# Editing a nanobody against a DUF2493 domain-containing protein

The target is a DUF2493 domain-containing protein, possibly just one domain of it, and the binder is a 115-residue nanobody. All structures and binding outcomes here come from computation, and none has been measured.

Target sequence: MTGPYRVLVTGSRDWPASNVVWAALNNARDEALITGRSLVVVHGVCPTGADAQARDWCLTANGFVNGVTEEHHPANWRINGRRAGFIRNAHMVYLGADLCLAFIRNGSRGASHTAGLAEQAGIPVRRWTT

Starting nanobody: QVQLQESGGGLVQAGGSLRLSCAASGSNVNKRFITWYRQAPGKQREWVATMVFIGTKIYASSVEGRFTLSRDNAKNTVYLQMNSLKPEDTAVYYCNLETKTGEYWGQGTQVTVSS

Folding the sequences together gives this model.
Amino acid sequence: MTGPYRVLVTGSRDWPASNVVWAALNNARDEALITGRSLVVVHGVCPTGADAQARDWCLTANGFVNGVTEEHHPANWRINGRRAGFIRNAHMVYLGADLCLAFIRNGSRGASHTAGLAEQAGIPVRRWTT
Amino acid sequence: QVQLQESGGGLVQAGGSLRLSCAASGSNVNKRFITWYRQAPGKQREWVATMVFIGTKIYASSVEGRFTLSRDNAKNTVYLQMNSLKPEDTAVYYCNLETKTGEYWGQGTQVTVSS
């Protein structure tokens, strides 16, 4: 018995193309529905870029179709300082996901690192680069 | 059941070194999040260093360059090597191990750095 279909979103804080993020999430939702699973979108709650665009998608989707939830993983900048983003990203991968969607602008180190961690953990990764 | 035992604390003069150990039972230390925290009397608990599940080591800025994490999988133990110790490093040091299902703490080991 499998739980919700968990999709990890990682991406550059300056990722420009929200339509790309939304298309990828639409596809992931279709995959969850085909398997009879609800969709959980896992992200780091960055106020810009792919995280913000994914959050906007989730809010819109819940307005029209139930079955999408978010799992938020904010970085603890007060506790972990400058490394908080990396620690938070590694934690999200550690908890596991069925799929990772990575939106990488100009070789962003944060998003690239998270995608690499996901691969090492055996999570399927789909990448978009600009 | 997961248990953690810290050891290696003690009294040391400023500039000295100590090596803390966190020995685990009931879970291996490989591919886990292992974190050291410290807490001085009357202060909030402070993050010191983390070894993430793939072995990458991250340090608080206050200890970077002076403290080093390592792991011995055969002994199921994580170490914190503390060099160039300062009086402000005085605290009880706690080891934390996170699995996918739970979080576990040791009882702490006292480090006292005299000037």
């Amino acid at each position: 018995m499998t739980g919700p279909y968990r999709v990890l979103v990682t991406g550059s804080r300056d990722w420009p193309a929200s339509n790309v993020v939304w298309a990828a999430l639409n596809n992931a939702r279709d995959e969850a529905l085909i398997t009879g699973r609800s969709l959980v979108v896992v992200h780091g709650v960055c106020p810009t870029g792919a995280d913000a665009q994914a959050r906007d998608w989730c809010l819109t989707a819940n307005g029209f179709v139930n079955g999408v939830t978010e799992e938020h993983h904010p970085a603890n900048w007060r506790i972990n300082g400058r490394r908080a983003g990396f620690i938070r990203n590694a934690h999200m991968v550690y908890l596991g996901a069925d799929l990772c969607l990575a939106f990488i602008r100009n070789g962003s180190r944060g998003a690239s690192h998270t995608a690499g961690l996901a691969e090492q953990a055996g999570i399927p990764v789909r990448r978009w680069t600009t | 059941q997961v248990q953690l035992q810290e050891s290696g604390g003690g009294l040391v003069q400023a500039g000295g070194s100590l090596r803390l150990s966190c020995a685990a039972s009931g879970s291996n230390v490989n591919k886990r999040f292992i974190t050291w925290y410290r807490q001085a009397p009357g202060k909030q608990r402070e993050w010191v260093a983390t070894m993430v599940f793939i072995g990458t080591k991250i340090y608080a800025s206050s200890v970077e360059g002076r403290f080093t994490l390592s792991r011995d999988n055969a002994k199921n133990t994580v170490y914190l090597q503390m060099n160039s110790l300062k009086p402000e490093d005085t605290a009880v040091y706690y080891c934390n191990l996170e699995t996918k299902t739970g979080e576990y703490w040791g009882q702490g080991t006292q480090v006292t750095v005299s000037s």

Numbering runs sequentially along each chain and follows no antibody scheme.

The site is mostly helical. Target residues F86, I87, A90, V93, Y94, L95 and L117 offer a largely hydrophobic surface, with H91 among them and the positively charged R82 and R83 nearby. The starting nanobody meets it with all three CDR loops and part of its framework. Each variant is built from, and compared with, the best design so far, called the incumbent.

## 1. R32K

The R32K variant is predicted to engage the target about as strongly as the incumbent. Binder residue 32, in CDR1, only grazes target Y94 as either arginine or lysine, and the positive charge is kept. Binder Y37 picks up a contact with target I79, to no evident benefit. The starting design remains the incumbent.

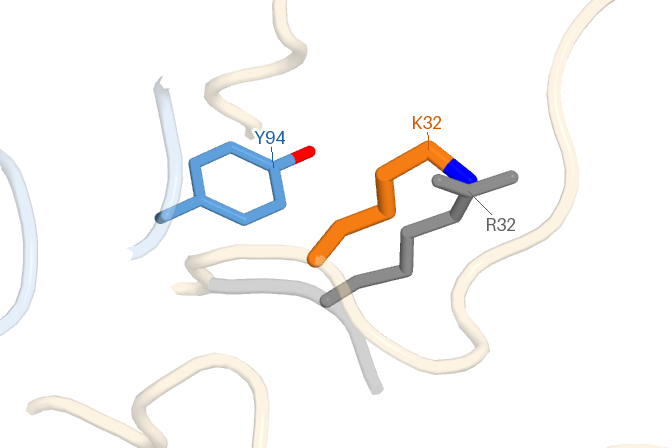
R32K beside target Y94, with the old side chain in gray, the new one in orange and target residues in blue. The close-ups each come from a single predicted structure, whose polar contacts are dashed; the text goes by what most predictions agree on, which may be fewer bonds.

## 2. F53P

Carrying F53P, the nanobody is expected to be a weaker binder than the incumbent. In CDR2, F53 rests against target V93 and Y94, whereas the proline variant cannot be placed reliably. Proline removes the aromatic ring and restricts the backbone, and either could be responsible. F53 stays.

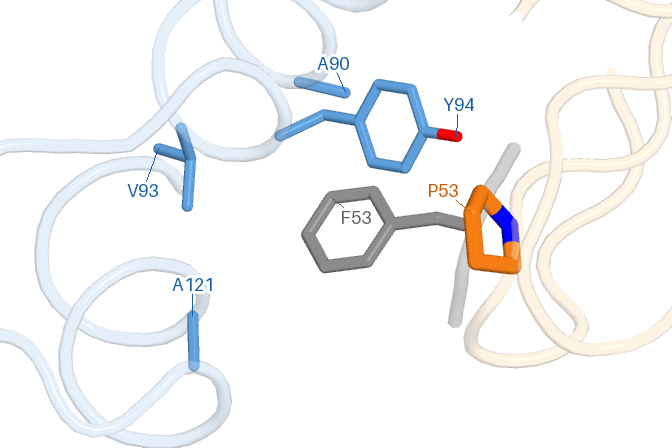
F53P laid onto the earlier design's pose, with target A90, V93, Y94 and A121.

## 3. V52I

On this prediction, V52I makes binding stronger. The binder's valine in CDR2 touches only target A90, while isoleucine keeps that contact and also reaches F86. One extra carbon probably fills a little hydrophobic space while preserving the branched shape. This variant becomes the incumbent.

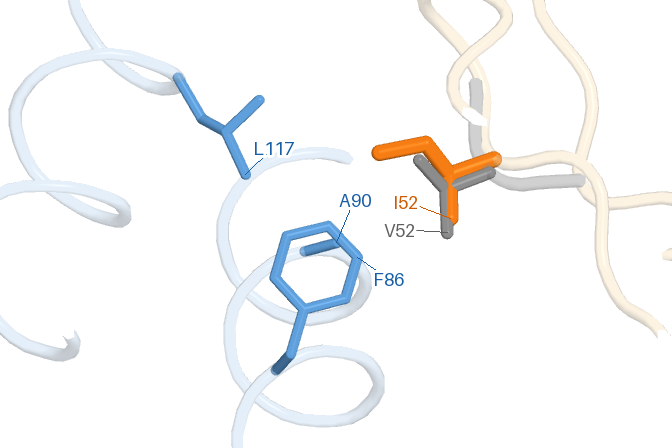
V52I with target F86, A90 and L117.

## 4. R32L/F53I/I54T/Y59Q

For R32L/F53I/I54T/Y59Q, the computed verdict is a greatly impaired binder. In the incumbent, F53 lies against target V93, Y94 and A121, and I54 against L117. Binder R32 and Y59 merely brush target Y94 and R83, respectively. The variant has no dependable pose. Disturbing two neighbouring hydrophobic contacts in CDR2 is a plausible cause, but the four edits cannot be separated, and none is kept.

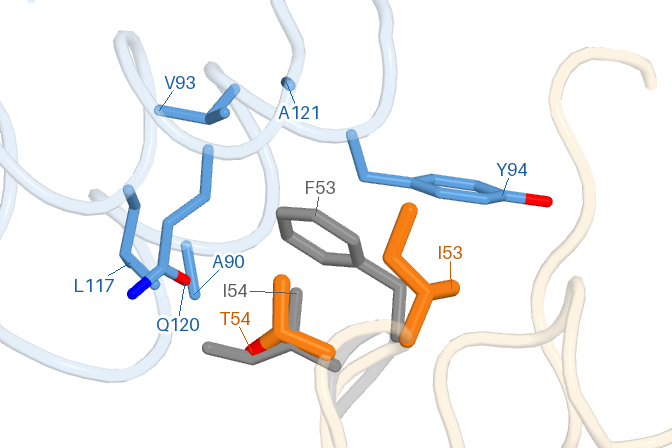
F53I and I54T with target A90, V93, Y94, L117, Q120 and A121.

## 5. K31F/R32E/I52W/F53V

With K31F/R32E/I52W/F53V, the nanobody is predicted to bind far worse, and its position on the target becomes uncertain. Binder K31 and R32 sit at the fringe of target Y94, but I52 and F53 are well engaged. Tryptophan may be too large for the space by target F86 and A90, and valine too short to cover V93, Y94 and A121. The CDR1 edits, including a charge reversal, could also contribute. The incumbent stands.

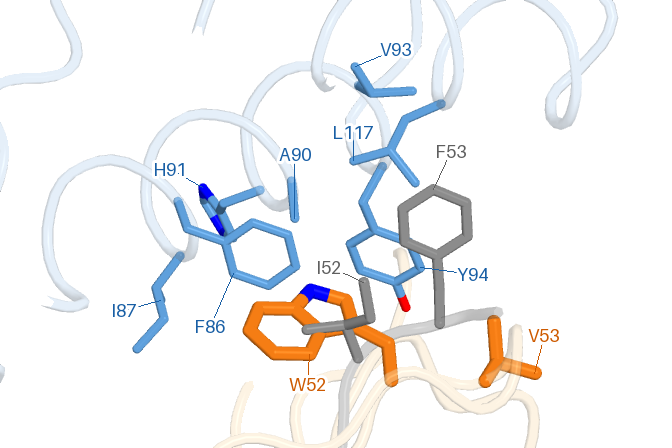
I52W and F53V laid onto the earlier design's pose, with target F86, I87, A90, H91, V93, Y94 and L117.

## 6. K100F

The K100F variant is modelled as engaging the target far less strongly than the incumbent. Binder K100, in CDR3, lies along target Y94. An aromatic ring might seem a natural partner for tyrosine, yet no reliable pose emerges. The position may need a flexible side chain whose charged tip can remain in water. The edit is dropped.

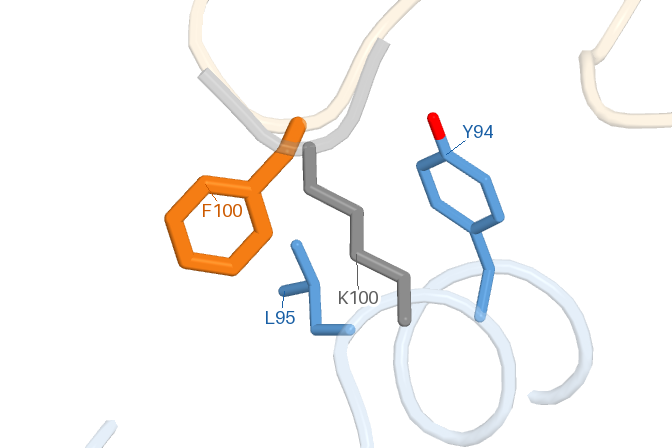
K100F with target Y94 and L95.

## 7. I58V

Carrying I58V, the nanobody is predicted to be a stronger binder. The incumbent's I58, in CDR2, contacts target R83 and F86. Valine retains both and also meets I87, despite being a carbon smaller. The shorter side chain perhaps lets this part of the binder settle more closely against the helix. V58 joins I52 in the new incumbent.

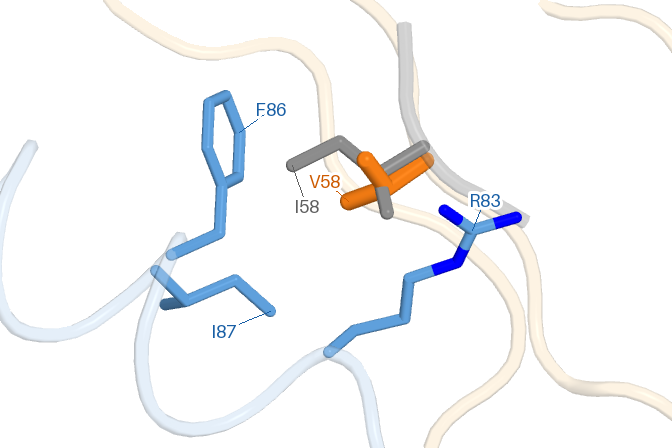
I58V with target R83, F86 and I87.

## 8. F33W

F33W is expected to strengthen binding. Binder F33, in CDR1, covers target A90, H91 and Y94, and the larger tryptophan ring system extends that coverage to I87. Elsewhere, binder F53 loses a contact with target A90, and K100 loosens against Y94. The broader packing in the middle of the site apparently outweighs those losses, and W33 is carried forward.

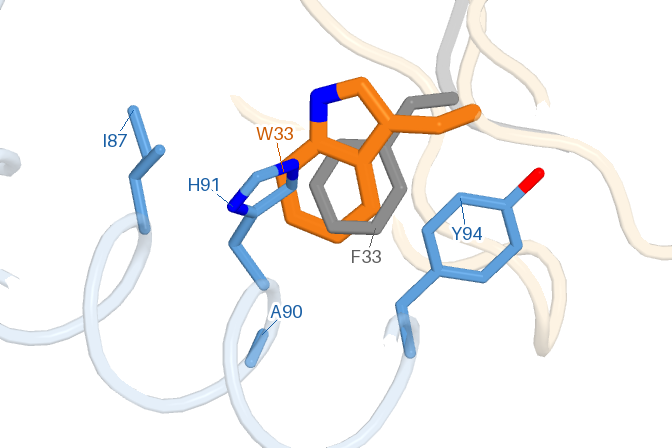
F33W with target I87, A90, H91 and Y94.

## 9. K31G/K57T/K100R/G102A

The modelled verdict on K31G/K57T/K100R/G102A is an improved binder. Binder K100 only skims target Y94 and L95, whereas arginine forms a hydrogen bond to the Y94 backbone and packs against L95. Binder position 31 remains marginal to Y94, and positions 57 and 102 have no lasting target contact before or after. Arginine makes the most visible difference, but this variant cannot establish which edit matters. All four enter the incumbent.

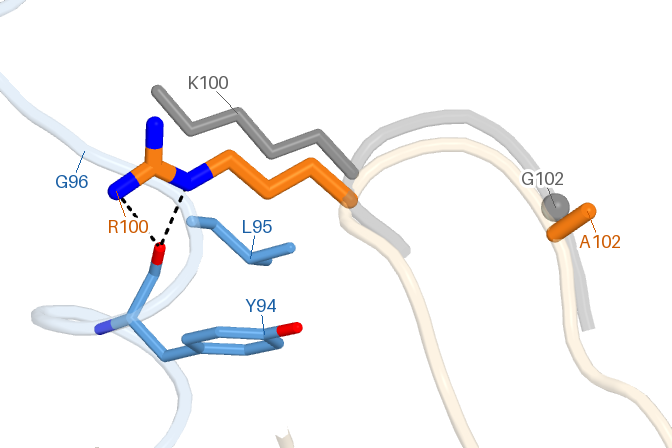
K100R and G102A with target Y94, L95 and G96.

## 10. N28T

With N28T, the nanobody should bind about equally well, according to the prediction. Neither asparagine nor threonine at this CDR1 position makes a sustained contact with the target, so exchanging these small polar residues has little to act on. Binder F53 gains a contact with target L117 without shifting the outcome. N28 stays.

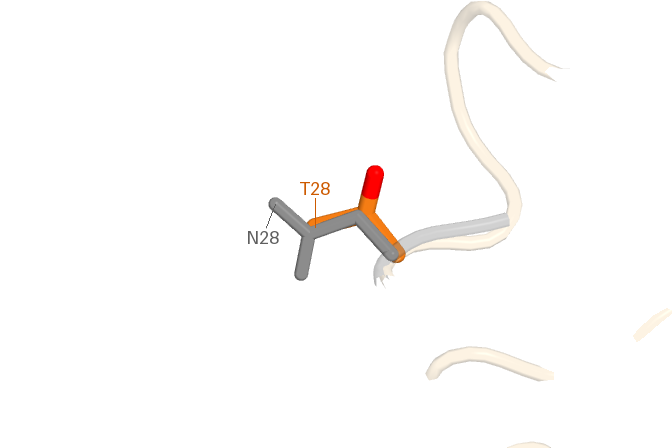
N28T, with no target residue close enough to be drawn.

## 11. W33Y

The W33Y variant is predicted to engage the target far less strongly than the incumbent. Tyrosine touches the same target residues as tryptophan, namely I87, A90, H91 and Y94, and adds hydrogen bonds to the backbone of I87 and H91. These contacts do not explain the loss. Since phenylalanine served here earlier, one possibility is that burying the hydroxyl costs more than its hydrogen bonds repay. W33 is retained.

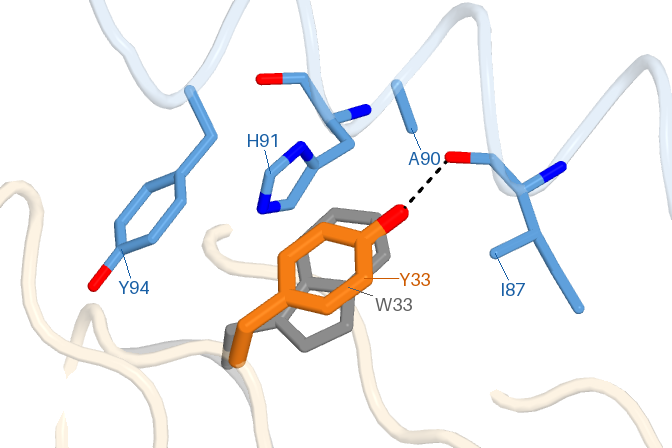
W33Y with target I87, A90, H91 and Y94.

## 12. I54T

Carrying I54T, the nanobody is expected to bind much like the incumbent. Binder I54 packs against target L117, while threonine only brushes L117 and Q120. Binder F53 gains contact with L117, which may compensate. This tolerance suggests that I54T alone did not cause the drop in variant 4, although the background has since changed. The incumbent keeps I54.

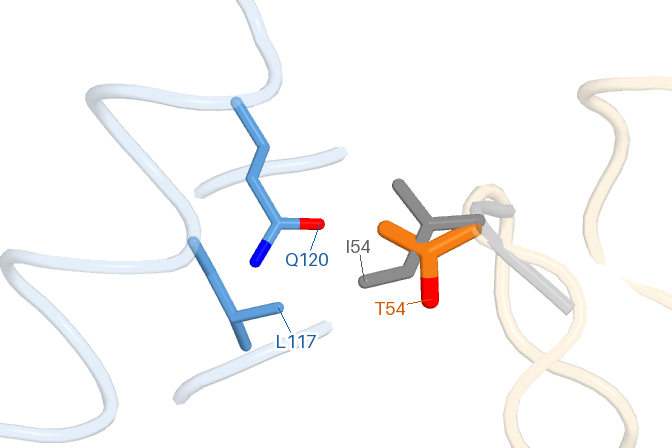
I54T with target L117 and Q120.

## 13. G31K/W33F/T57K/R100K

On this prediction, G31K/W33F/T57K/R100K makes binding weaker. All four edits restore starting residues. Binder residue 33 loses target I87, and residue 100 trades its backbone hydrogen bond and L95 contact for packing on Y94. Positions 31 and 57 still have little or no contact. Binder R32 gains a hydrogen bond to target Y94 and F53 regains A90, evidently too little to compensate. Losing tryptophan is a likely contributor, given variant 8, but is not isolated here. The incumbent is unchanged.

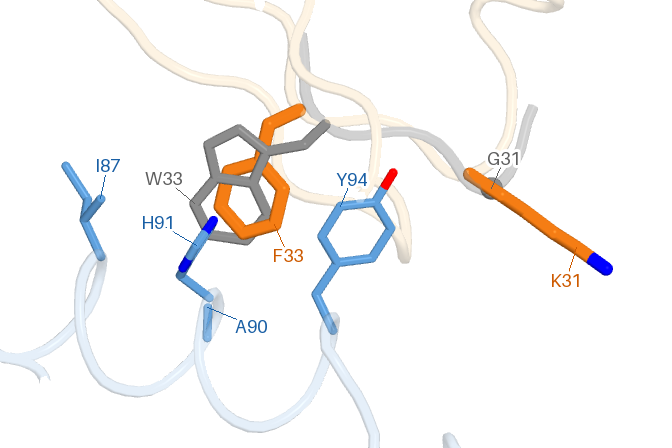
W33F and G31K with target I87, A90, H91 and Y94.

## 14. R100F

For R100F, the predicted verdict is a severely impaired binder. The arginine bonds to the backbone of target Y94 and leans on L95, while the phenylalanine variant has no trustworthy pose. This echoes variant 6, where phenylalanine replaced lysine, so the lost hydrogen bond is unlikely to be the whole explanation. A rigid, uncharged ring seems poorly suited to this edge of the site. R100 stays.

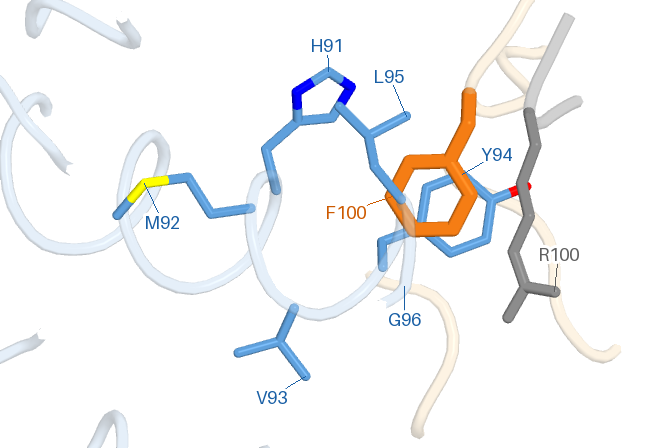
R100F laid onto the earlier design's pose, with target H91, M92, V93, Y94, L95 and G96.

## 15. R100K

With R100K, the nanobody is predicted to bind about equally well. Lysine gives up the hydrogen bond to the target's Y94 backbone and the contact with L95, and packs on Y94 instead. What the two residues share, a long flexible chain and a positive charge, probably matters more than that bond. This also cautions against crediting arginine alone for variant 9. The incumbent keeps R100.

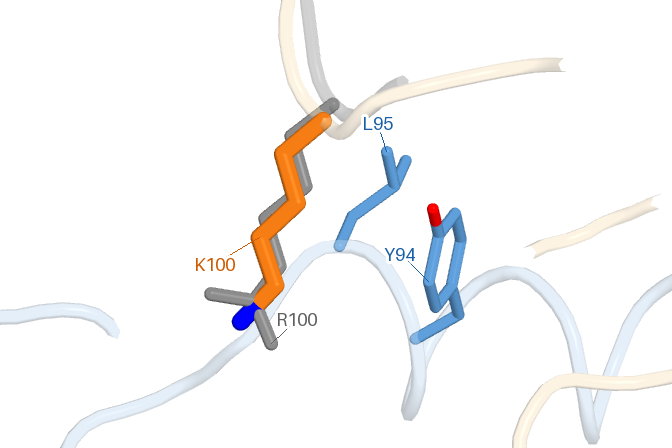
R100K with target Y94 and L95.

## 16. F53M

The F53M variant is computed to engage the target less strongly than the incumbent. Methionine reaches target V93 and Y94 just as the binder's phenylalanine does, so the contact partners do not account for the difference. A flat, rigid ring may fit this surface better than a flexible chain, which would also agree with the proline result. F53 is retained.

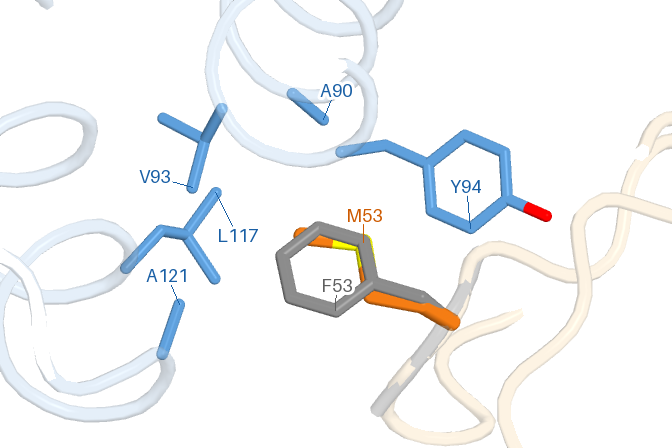
F53M with target A90, V93, Y94, L117 and A121.

## The best design

The best design overall is variant 9, which carries K31G/F33W/V52I/K57T/I58V/K100R/G102A relative to the start. It is predicted to bind far better than the starting nanobody, and its interface is modelled with confidence.

Final nanobody: QVQLQESGGGLVQAGGSLRLSCAASGSNVNGRWITWYRQAPGKQREWVATMIFIGTTVYASSVEGRFTLSRDNAKNTVYLQMNSLKPEDTAVYYCNLETRTAEYWGQGTQVTVSS

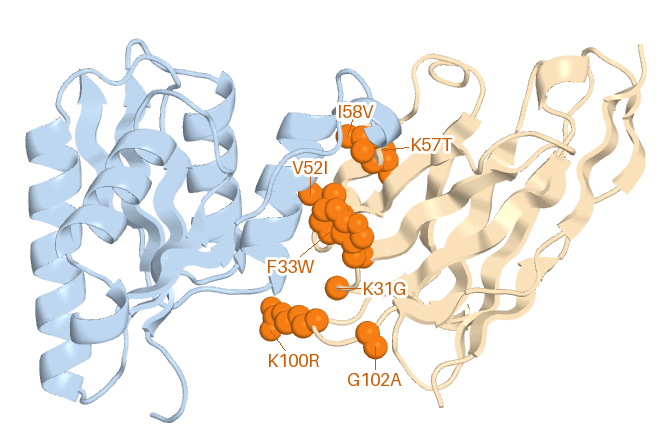
The whole final complex, with the target in pale blue, the binder in pale orange and side chains that differ from the start as orange spheres.

## What this target wants from a binder

The predictions favor closely fitted hydrophobic side chains along the target's helical face. Binder position 33 does best with tryptophan, spanning target I87, A90, H91 and Y94. Position 53 prefers phenylalanine against target V93 and Y94. Size needs tuning at each spot: isoleucine is favored over valine at binder position 52, by target F86 and A90, but valine over isoleucine at 58, by F86 and I87. At binder position 100, beside target Y94 and L95, a long positive side chain is favored, whether arginine or lysine.

Other contacts in the final model were never varied, so their importance is untested. Binder W47 packs against target I79, N80, R83 and I87. Binder E64 forms salt bridges with target R82 and R83, S61 hydrogen-bonds to R82, and E98 hydrogen-bonds to H91 and, through the backbone, to Y94.

Binder positions 28, 32 and 54 tolerate the single edits tried there. The predictions argue against tyrosine at 33, proline or methionine at 53, and phenylalanine at 100, and both combinations that replace F53 along with its neighbours fare very poorly. Extra hydrogen bonds alone are no reason to expect stronger binding at this site.